# A nanobody against a Sporosarcina cupin domain

A histidine, the first of a closely spaced pair in a loop, is the most distinctive residue of the surface considered here. The target is a cupin domain-containing protein from an unclassified Sporosarcina, possibly just one domain of it. All structures and binding effects below are computed, and none has been measured.

Target sequence: MEKKSLLDYQEFDEKRFTKKNIYTKADSVAFVLNFFPGQEMPAHKHPGMNLTALAIQGNGVFTIDDQETTIMKDELIHCNGNLMIAFKNTSSEKTSIYVILNKADE

Starting nanobody: QVQLVESGGGLVQAGGSLRLSCAASGRTSSLSDMGWFRQAPGKEREFVAAINLSSGSTYYADSVKGRFTISRDNAKNTVYLQMNSLKPEDTAVYYCAAIFVSTTDFHELLFDYWGQGTQVTVSS

This is the structural model for those sequences.
């Protein structure tokens, strides 16, 4: 059993967004993404994975295959990793997103 | 988006050398680290080496330390893997990979972009 506090992974940087790893398993990883206002994560894919993203602080906009959706604190997005995903902190506040990536069953 | 293209793979005798190249294109200013993974037949993909593009800090898997050297040419958005003293166990498809944010945990699931791979075959 492992117990961890997400607060320990909320570390921000003025130059660019941060990604703080929580755990790494054979088929799964978890991390926290941290964004000062205006910072963004460029579009990319995670083929063969399922993505779960939970806003634990702040808010912002995900772009998933050219469709924008706002995520607010305590909201969760689950999507196929074969889709292009990007994020931007469009707010005036710090934003943190908890992410789990799992290998998808074929 | 970022695209990664590997080159330099091939067939080589044990004890020989090869140099792999990985050219990055697209939104390359977003990248923090680039590196190499490899996958031998019937095995899981494993970390080989990585370099931080800003600091030049390098990291190596224990199985290749002392034999492989990773380097960068930021003007060309290219990283290189110089592979010396090659062994049959080094036979694999070598993949270039890149990540947005610096890390010392080089698990494959944490990397954001991947190349198509280049075959390296080391014969005895």
């Amino acid at each position: 059993m492992e117990k961890k506090s997400l607060l320990d992974y909320q570390e921000f940087d003025e130059k660019r967004f941060t990604k703080k790893n929580i755990y790494t398993k054979a088929d799964s990883v978890a991390f926290v993404l941290n964004f000062f206002p205006g910072q963004e994560m460029p579009a990319h894919k995670h083929p063969g994975m399922n993505l779960t993203a939970l806003a634990i602080q702040g808010n912002g906009v995900f772009t998933i295959d050219d469709q924008e959706t706002t995520i607010m604190k305590d909201e969760l997005i689950h999507c196929n990793g074969n889709l292009m995903i990007a994020f931007k902190n469009t707010s005036s506040e710090k934003t943190s997103i908890y992410v789990i990536l799992n290998k998808a069953d074929e | 988006q970022v695209q990664l293209v590997e080159s330099g793979g091939g067939l080589v005798q044990a004890g020989g050398s090869l140099r792999l190249s990985c050219a990055a294109s697209g939104r390359t200013s977003s990248l923090s680290d680039m590196g190499w993974f490899r996958q031998a037949p019937g095995k899981e993909r494993e970390f080989v080496a990585a370099i931080n593009l800003s600091s030049g800090s390098t990291y190596y898997a224990d199985s290749v330390k002392g034999r492989f050297t990773i380097s960068r040419d930021n003007a060309k958005n290219t990283v290189y893997l110089q592979m010396n003293s090659l062994k049959p166990e080094d036979t694999a498809v070598y993949y270039c990979a890149a990540i947005f944010v610096s890390t010392t945990d080089f698990h494959e699931l944490l990397f954001d972009y991947w190349g198509q791979g280049t075959q390296v075959t080391v014969s005895s």

Numbering runs sequentially along each chain, without an antibody scheme. Each mutant is built on and compared with the baseline, the best design so far. Replacements lie in the nanobody's CDR3 unless noted. The starting design has no reliably modelled binding position.

## Valine 101 to isoleucine, aspartate 105 to alanine, leucine 109 to histidine

These replacements are predicted to weaken binding. They enlarge one hydrophobic side chain, remove a charge and make a leucine position polar. Neither design docks convincingly, so contacts cannot explain the difference.

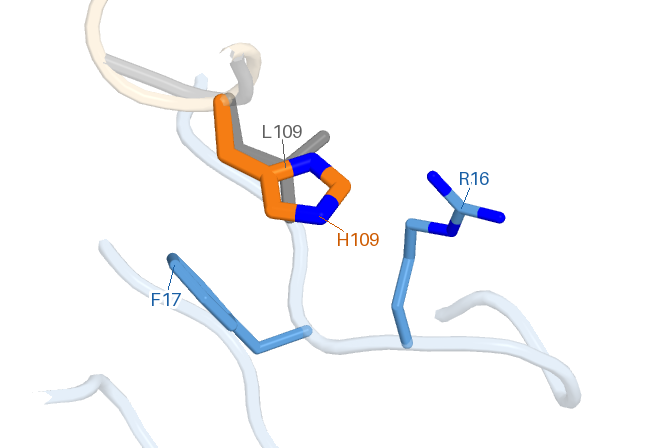
Leucine 109 to histidine is shown with target Arg16 and Phe17, with the old side chain gray, the new one orange and target residues blue. Here and below, any dashes link polar atoms that lie close in one sampled model; some don't hold up in repeat predictions, and the text doesn't count them.

## Leucine 110 to phenylalanine, aspartate 112 to glycine

This pair is expected to hurt. It adds an aromatic ring and trades a carboxylate for backbone flexibility, but again there is no dependable complex to interpret. The starting design remains the baseline.

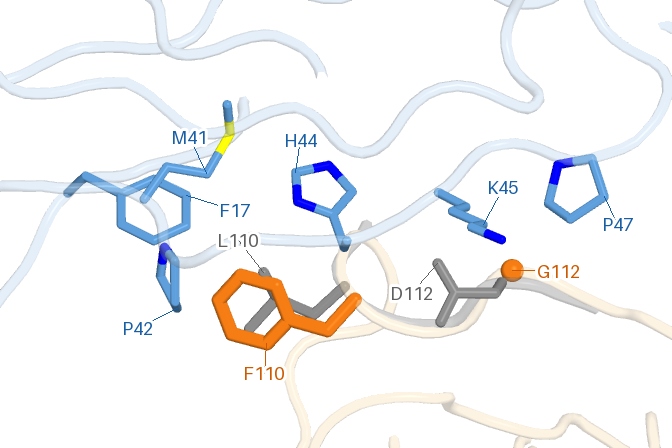
Leucine 110 to phenylalanine and aspartate 112 to glycine appear with target Phe17, Met41, Pro42 and His44.

## Histidine 107 to asparagine, phenylalanine 111 to tyrosine

The mutant is predicted to strengthen binding and becomes the baseline. A well-defined complex now emerges, in which the nanobody's Asn107 rests on target Thr24 and hydrogen bonds to the backbone of Lys25. Its Tyr111 only grazes target His46. A compact amide suits an exposed backbone group, although the two replacements cannot be credited separately.

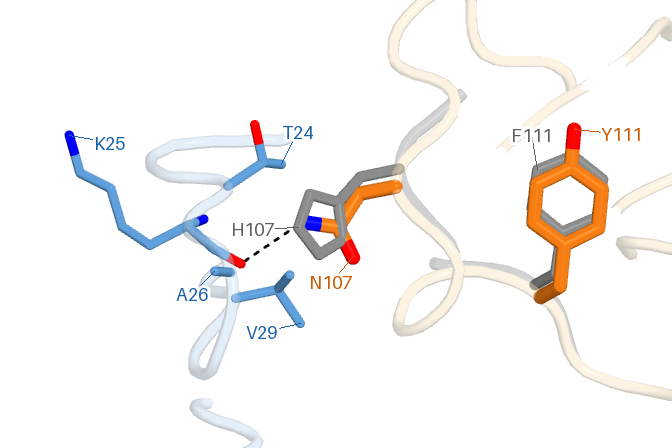
Histidine 107 to asparagine and phenylalanine 111 to tyrosine are drawn with target Thr24, Lys25, Ala26 and Val29.

## Phenylalanine 100 to tryptophan, leucine 110 to glutamate

Together these are expected to reduce affinity sharply, and the docking becomes uncertain. In the baseline, Phe100 lies against target Phe17, Met41, Pro42 and His44, with a backbone hydrogen bond to Arg16. The nanobody's Leu110 covers target Asn21, Thr24 and Val29, with a backbone bond to Lys19. Tryptophan may crowd the first patch, or glutamate may bury a charge in the second.

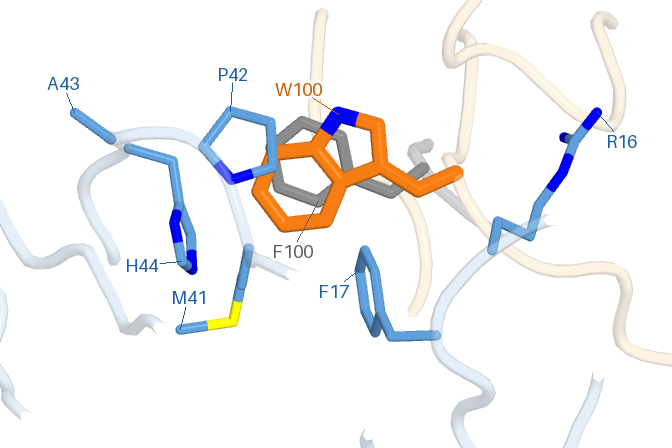
Phenylalanine 100 to tryptophan is shown with target Arg16, Phe17, Met41, Pro42 and His44.

## Serine 32 to isoleucine, valine 101 to phenylalanine, glutamate 108 to leucine

This mutant is predicted to be very harmful. The baseline's Val101 sits against target Lys19, while Ser32, in CDR1, brushes Arg16 and Glu108 brushes Lys103. No reliable complex survives. Extra hydrophobic bulk may fit poorly beside these basic target residues.

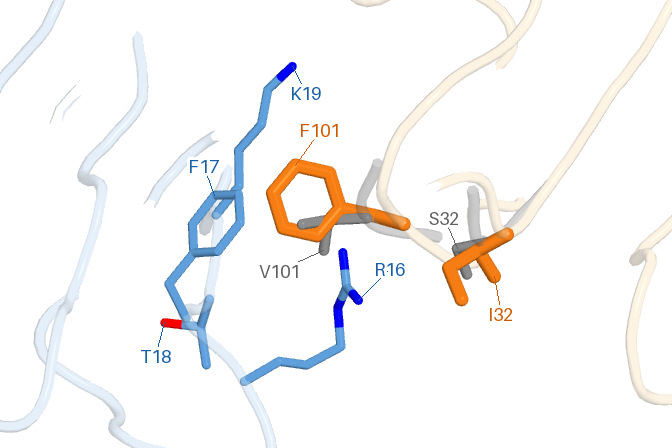
Valine 101 to phenylalanine and serine 32 to isoleucine appear with target Arg16, Phe17, Thr18 and Lys19.

## Phenylalanine 100 to leucine

This single replacement is predicted to boost binding and is carried forward. Leu100 keeps the contacts with target Phe17, Pro42 and His44, but loses Met41 and the backbone bond to Arg16. The nanobody's Gln1 also leaves target Met84. These losses do not explain the gain, though a smaller, more flexible hydrophobic side chain may settle more easily here.

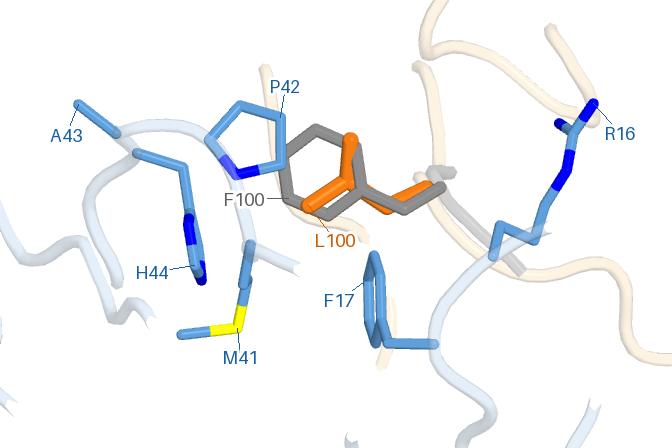
Phenylalanine 100 to leucine is drawn with target Arg16, Phe17, Met41, Pro42 and His44.

## Arginine 27 to asparagine, leucine 109 to histidine, leucine 110 to arginine

The combination is expected to hurt badly, leaving the nanobody without a clear placement. Its Arg27, in CDR1, forms a salt bridge with target Glu40 and touches Pro42 in the baseline. Its Leu109 nestles among target Asp27, Ser28, Val29, Met49 and Lys103. The mutant gives up that charge pair and makes both neighbouring leucines polar, and any of these changes could be responsible.

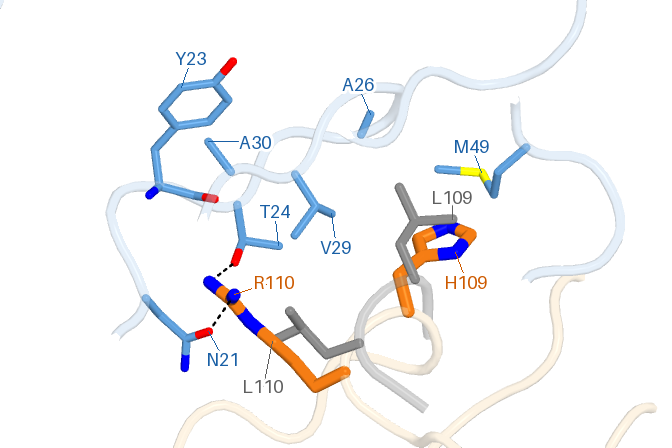
Leucine 109 to histidine and leucine 110 to arginine appear with target Asn21, Thr24, Val29 and Met49.

## Glutamate 108 to valine

Valine is predicted to be harmless but no real help, so the baseline keeps its glutamate. Glu108 has only a glancing contact with target Lys103, and Val108 has no lasting contact at all. The nanobody's Gln1 also loses target Ala43. Position 108 seems to contribute little in this background.

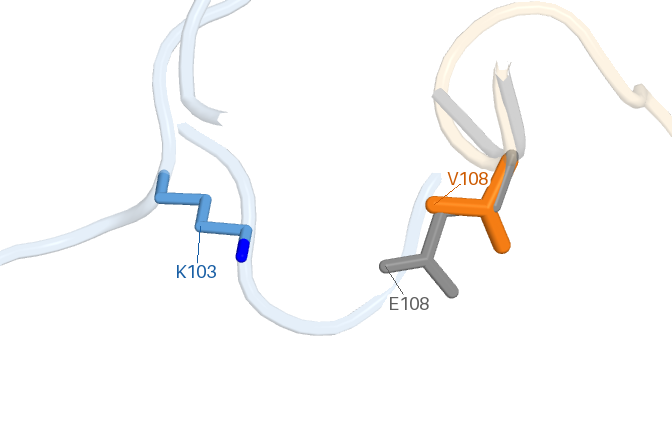
Glutamate 108 to valine is shown with target Lys103.

## Leucine 100 to threonine

Threonine is predicted to diminish binding greatly. The baseline's leucine reaches target Phe17, Pro42 and His44, whereas the mutant has no trustworthy docking. Threonine is shorter, polar and branched next to the backbone, so it probably cannot cover this largely nonpolar patch as leucine and phenylalanine do.

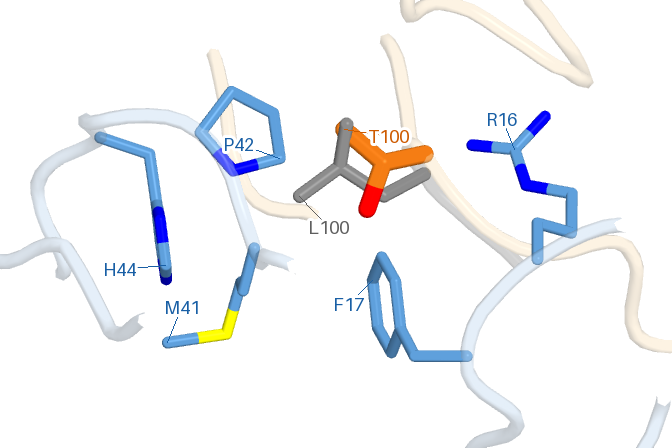
Leucine 100 to threonine is drawn with target Arg16, Phe17, Met41, Pro42 and His44.

## Leucine 110 to arginine, aspartate 112 to tyrosine

These replacements are expected to reduce affinity severely, and the complex is no longer well defined. Arginine puts a positive charge where the nanobody's Leu110 meets target Val29, close to Lys19. Tyrosine puts a large ring where its Asp112 touches target His44. Both charge and crowding are plausible causes.

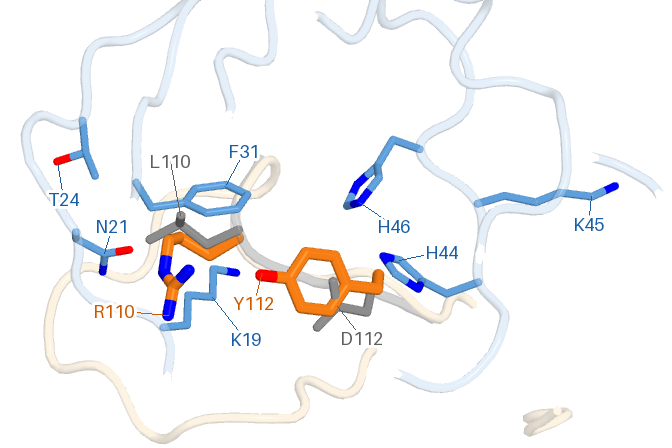
Aspartate 112 to tyrosine and leucine 110 to arginine appear with target Lys19, Asn21, Thr24, Phe31 and His44.

## Asparagine 107 to aspartate, tyrosine 111 to leucine

This pair is predicted to weaken binding heavily, with no convincing complex. Aspartate has the shape of the nanobody's Asn107 but cannot donate a side-chain hydrogen bond, which may matter at the backbone of target Lys25. Tyr111 only skims target His46, yet it could support the CDR3 fold, so the cause stays open.

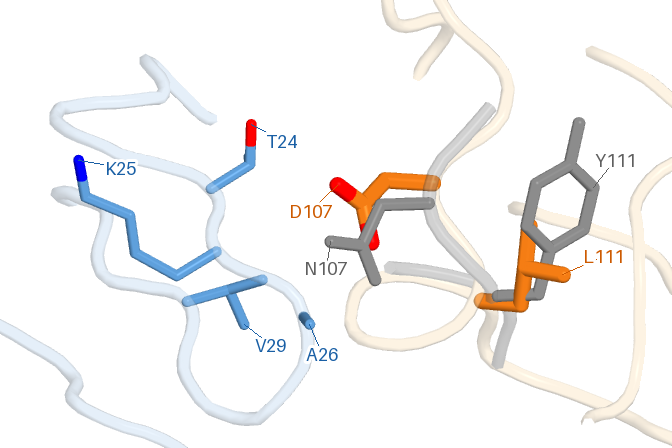
Asparagine 107 to aspartate and tyrosine 111 to leucine are shown with target Thr24, Lys25, Ala26 and Val29.

## Leucine 100 to isoleucine, leucine 109 to tyrosine, tyrosine 111 to leucine

The mutant is predicted to be strongly harmful. It docks in a different arrangement: Ile100 moves from the target's Phe17 patch to Thr24, and Tyr109 leaves the target's Val29 and Met49 for Arg16 and Phe17. The nanobody's Leu111 makes no persistent contact. All three new residues are largely hydrophobic, which suggests that shape matters as well.

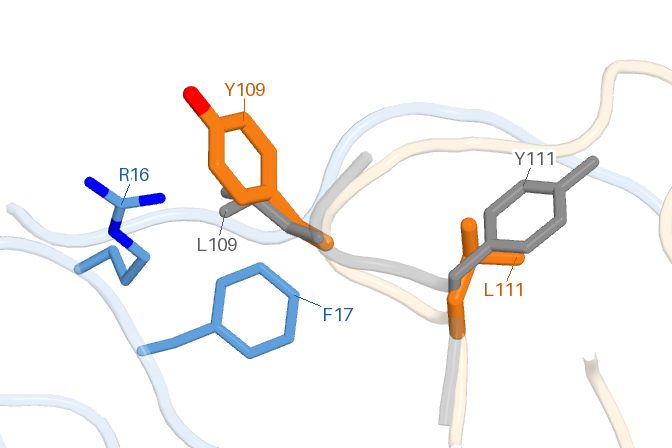
Leucine 109 to tyrosine and tyrosine 111 to leucine are drawn with target Arg16 and Phe17.

## Leucine 109 to isoleucine, leucine 110 to histidine, tyrosine 113 to isoleucine

These three are expected to hurt a great deal, and no clear docking remains. The baseline's Tyr113 lies on target Ala43 and His44 and hydrogen bonds to the Ala43 backbone. Isoleucine offers neither its ring nor its hydroxyl. Both leucines beside target Val29 change too, so the loss cannot be assigned to one position.

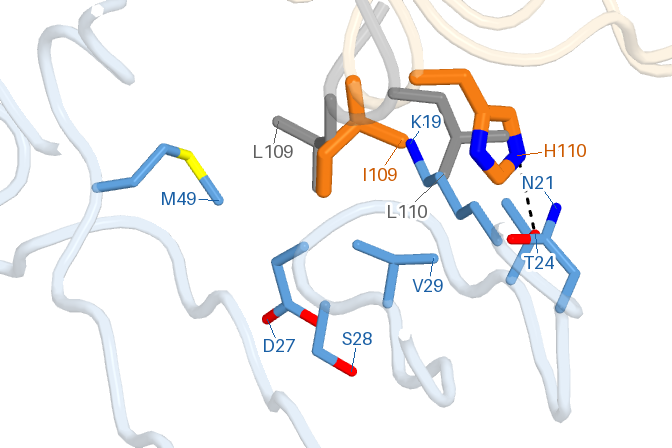
Leucine 109 to isoleucine and leucine 110 to histidine appear with target Lys19, Asn21, Thr24, Val29 and Met49.

## Isoleucine 99 to aspartate, aspartate 112 to glutamate, tyrosine 113 to asparagine

This combination is predicted to diminish binding drastically and leaves the nanobody's placement in doubt. Its residues 112 and 113 both meet target His44 in the baseline, and asparagine may be too short to stand in for the tyrosine. Ile99 has no regular contact with the target, so a charge there might act through the shape of CDR3.

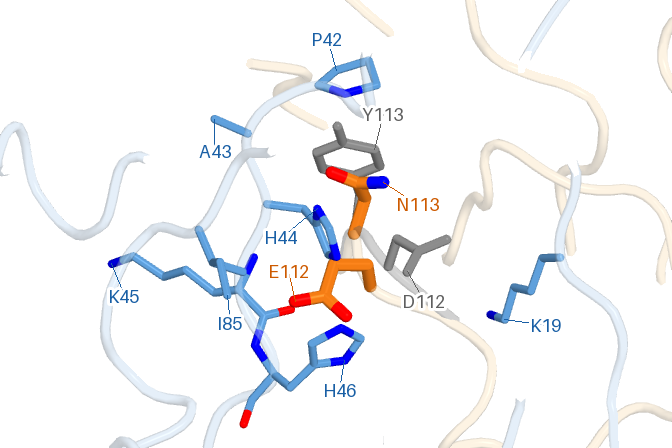
Aspartate 112 to glutamate and tyrosine 113 to asparagine are shown with target Lys19, Ala43, His44 and His46.

## Aspartate 105 to glutamate, asparagine 107 to phenylalanine

A large reduction in affinity is expected from this pair. The baseline's Asp105 and Asn107 both touch target Thr24 and hydrogen bond to Thr24 and the Lys25 backbone, respectively. The mutant docks differently, with Glu105 against target His44 and Met84, and Phe107 against Pro42. The Thr24 region appears to suit short polar side chains.

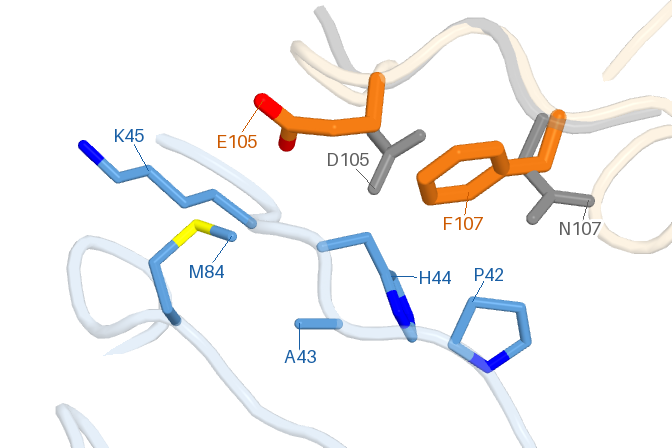
Asparagine 107 to phenylalanine and aspartate 105 to glutamate are drawn with target Pro42, His44 and Met84.

## Leucine 110 to tyrosine, aspartate 112 to glutamate, tyrosine 113 to asparagine

The mutant is predicted to weaken binding substantially and cannot be docked with confidence. Tyrosine may be too large for the space that the nanobody's Leu110 fills beside target Thr24 and Val29. Its Tyr113 ring is again removed from target Ala43 and His44, so the effect of Glu112 cannot be read separately.

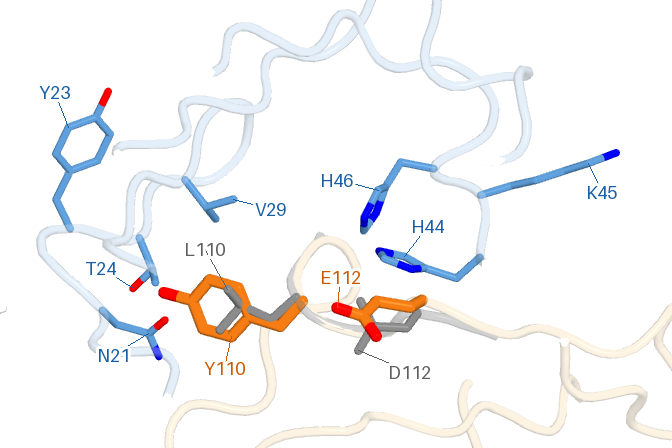
Leucine 110 to tyrosine and aspartate 112 to glutamate appear with target Asn21, Thr24, Val29 and His44.

## Threonine 103 to serine, threonine 104 to aspartate, aspartate 112 to glutamate

These replacements are expected to enhance affinity, and all three enter the baseline. The nanobody's Ser103 hydrogen bonds to target Asn21, which threonine only brushed, while position 104 stays out of steady contact. Its Glu112 keeps target His44, adds Met41 and forms a salt bridge with Lys19, presumably through its longer reach. Leu100 and Gln1 also regain target Met41 and Met84, respectively.

No replacement is isolated here. Both earlier mutants with Glu112 also lacked Tyr113, so their losses need not reflect on the glutamate.

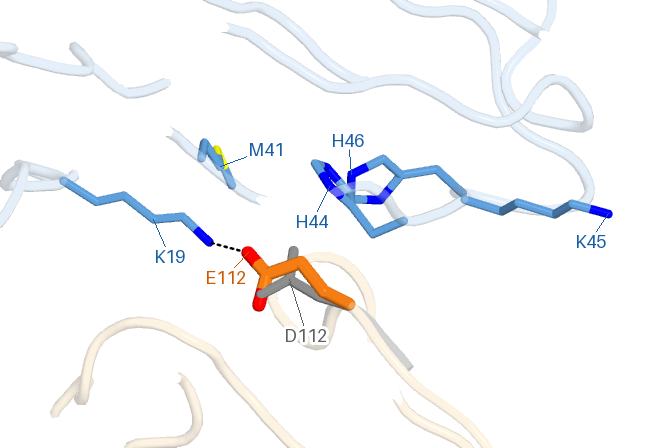
Aspartate 112 to glutamate is shown with target Lys19, Met41, His44, Lys45 and His46.

## Aspartate 105 to asparagine, leucine 109 to valine

Although conservative, this pair is predicted to be very harmful, and the defined complex is lost. Asparagine removes the charge from the nanobody's hydrogen-bond partner for target Thr24. Valine may be too short to span target Val29, Met49 and Lys103. The baseline stays unchanged.

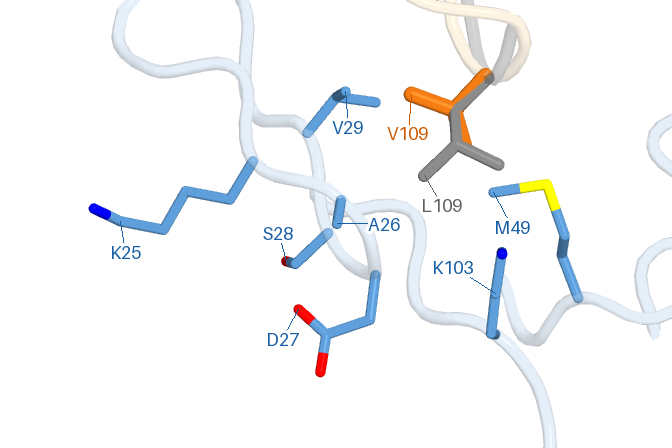
Leucine 109 to valine is drawn with target Asp27, Ser28, Val29, Met49 and Lys103.

## The resulting design

The best design carries Leu100, Ser103, Asp104, Asn107, Tyr111 and Glu112. It is predicted to bind far better than the start, with a confidently modelled interface.

Final nanobody: QVQLVESGGGLVQAGGSLRLSCAASGRTSSLSDMGWFRQAPGKEREFVAAINLSSGSTYYADSVKGRFTISRDNAKNTVYLQMNSLKPEDTAVYYCAAILVSSDDFNELLYEYWGQGTQVTVSS

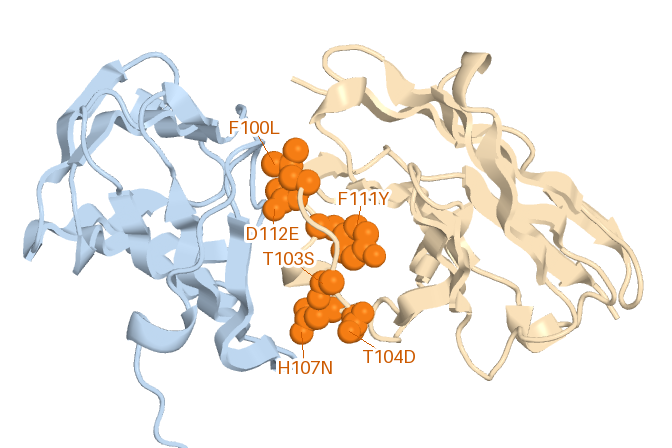
The whole complex has the target in pale blue, the nanobody in pale orange and the side chains that differ from the start as orange spheres.

## What this target wants

The predictions favor a CDR3 with medium-sized hydrophobic anchors. Leu100 covers target Phe17, Met41 and Pro42, with Val101 alongside on Phe17 and Lys19. Leu109 meets target Val29 and Met49, while Leu110 meets Val29 and Phe31. Every mutant altering either of those two leucines is predicted to bind worse, though each carries other replacements too.

Around these anchors, the models favor short polar side chains: Ser103 for target Asn21, Asp105 for Thr24 and Asn107 for the Lys25 backbone. The nanobody's Tyr113 supplies a ring against target Ala43 and His44.

Complementary charges complete the modelled interface. Glu112 pairs with target Lys19, and the nanobody's Arg27 pairs with target Glu40. Framework Glu44 and CDR3 Glu108 both pair with target Lys103, although position 108 tolerates valine in an earlier baseline.

The clearest thing to avoid is threonine at nanobody position 100. With less certainty, the predictions also disfavor charged or aromatic residues at 110, any departure from leucine at 109, larger side chains at 105 and 107, and loss of the tyrosine at 113.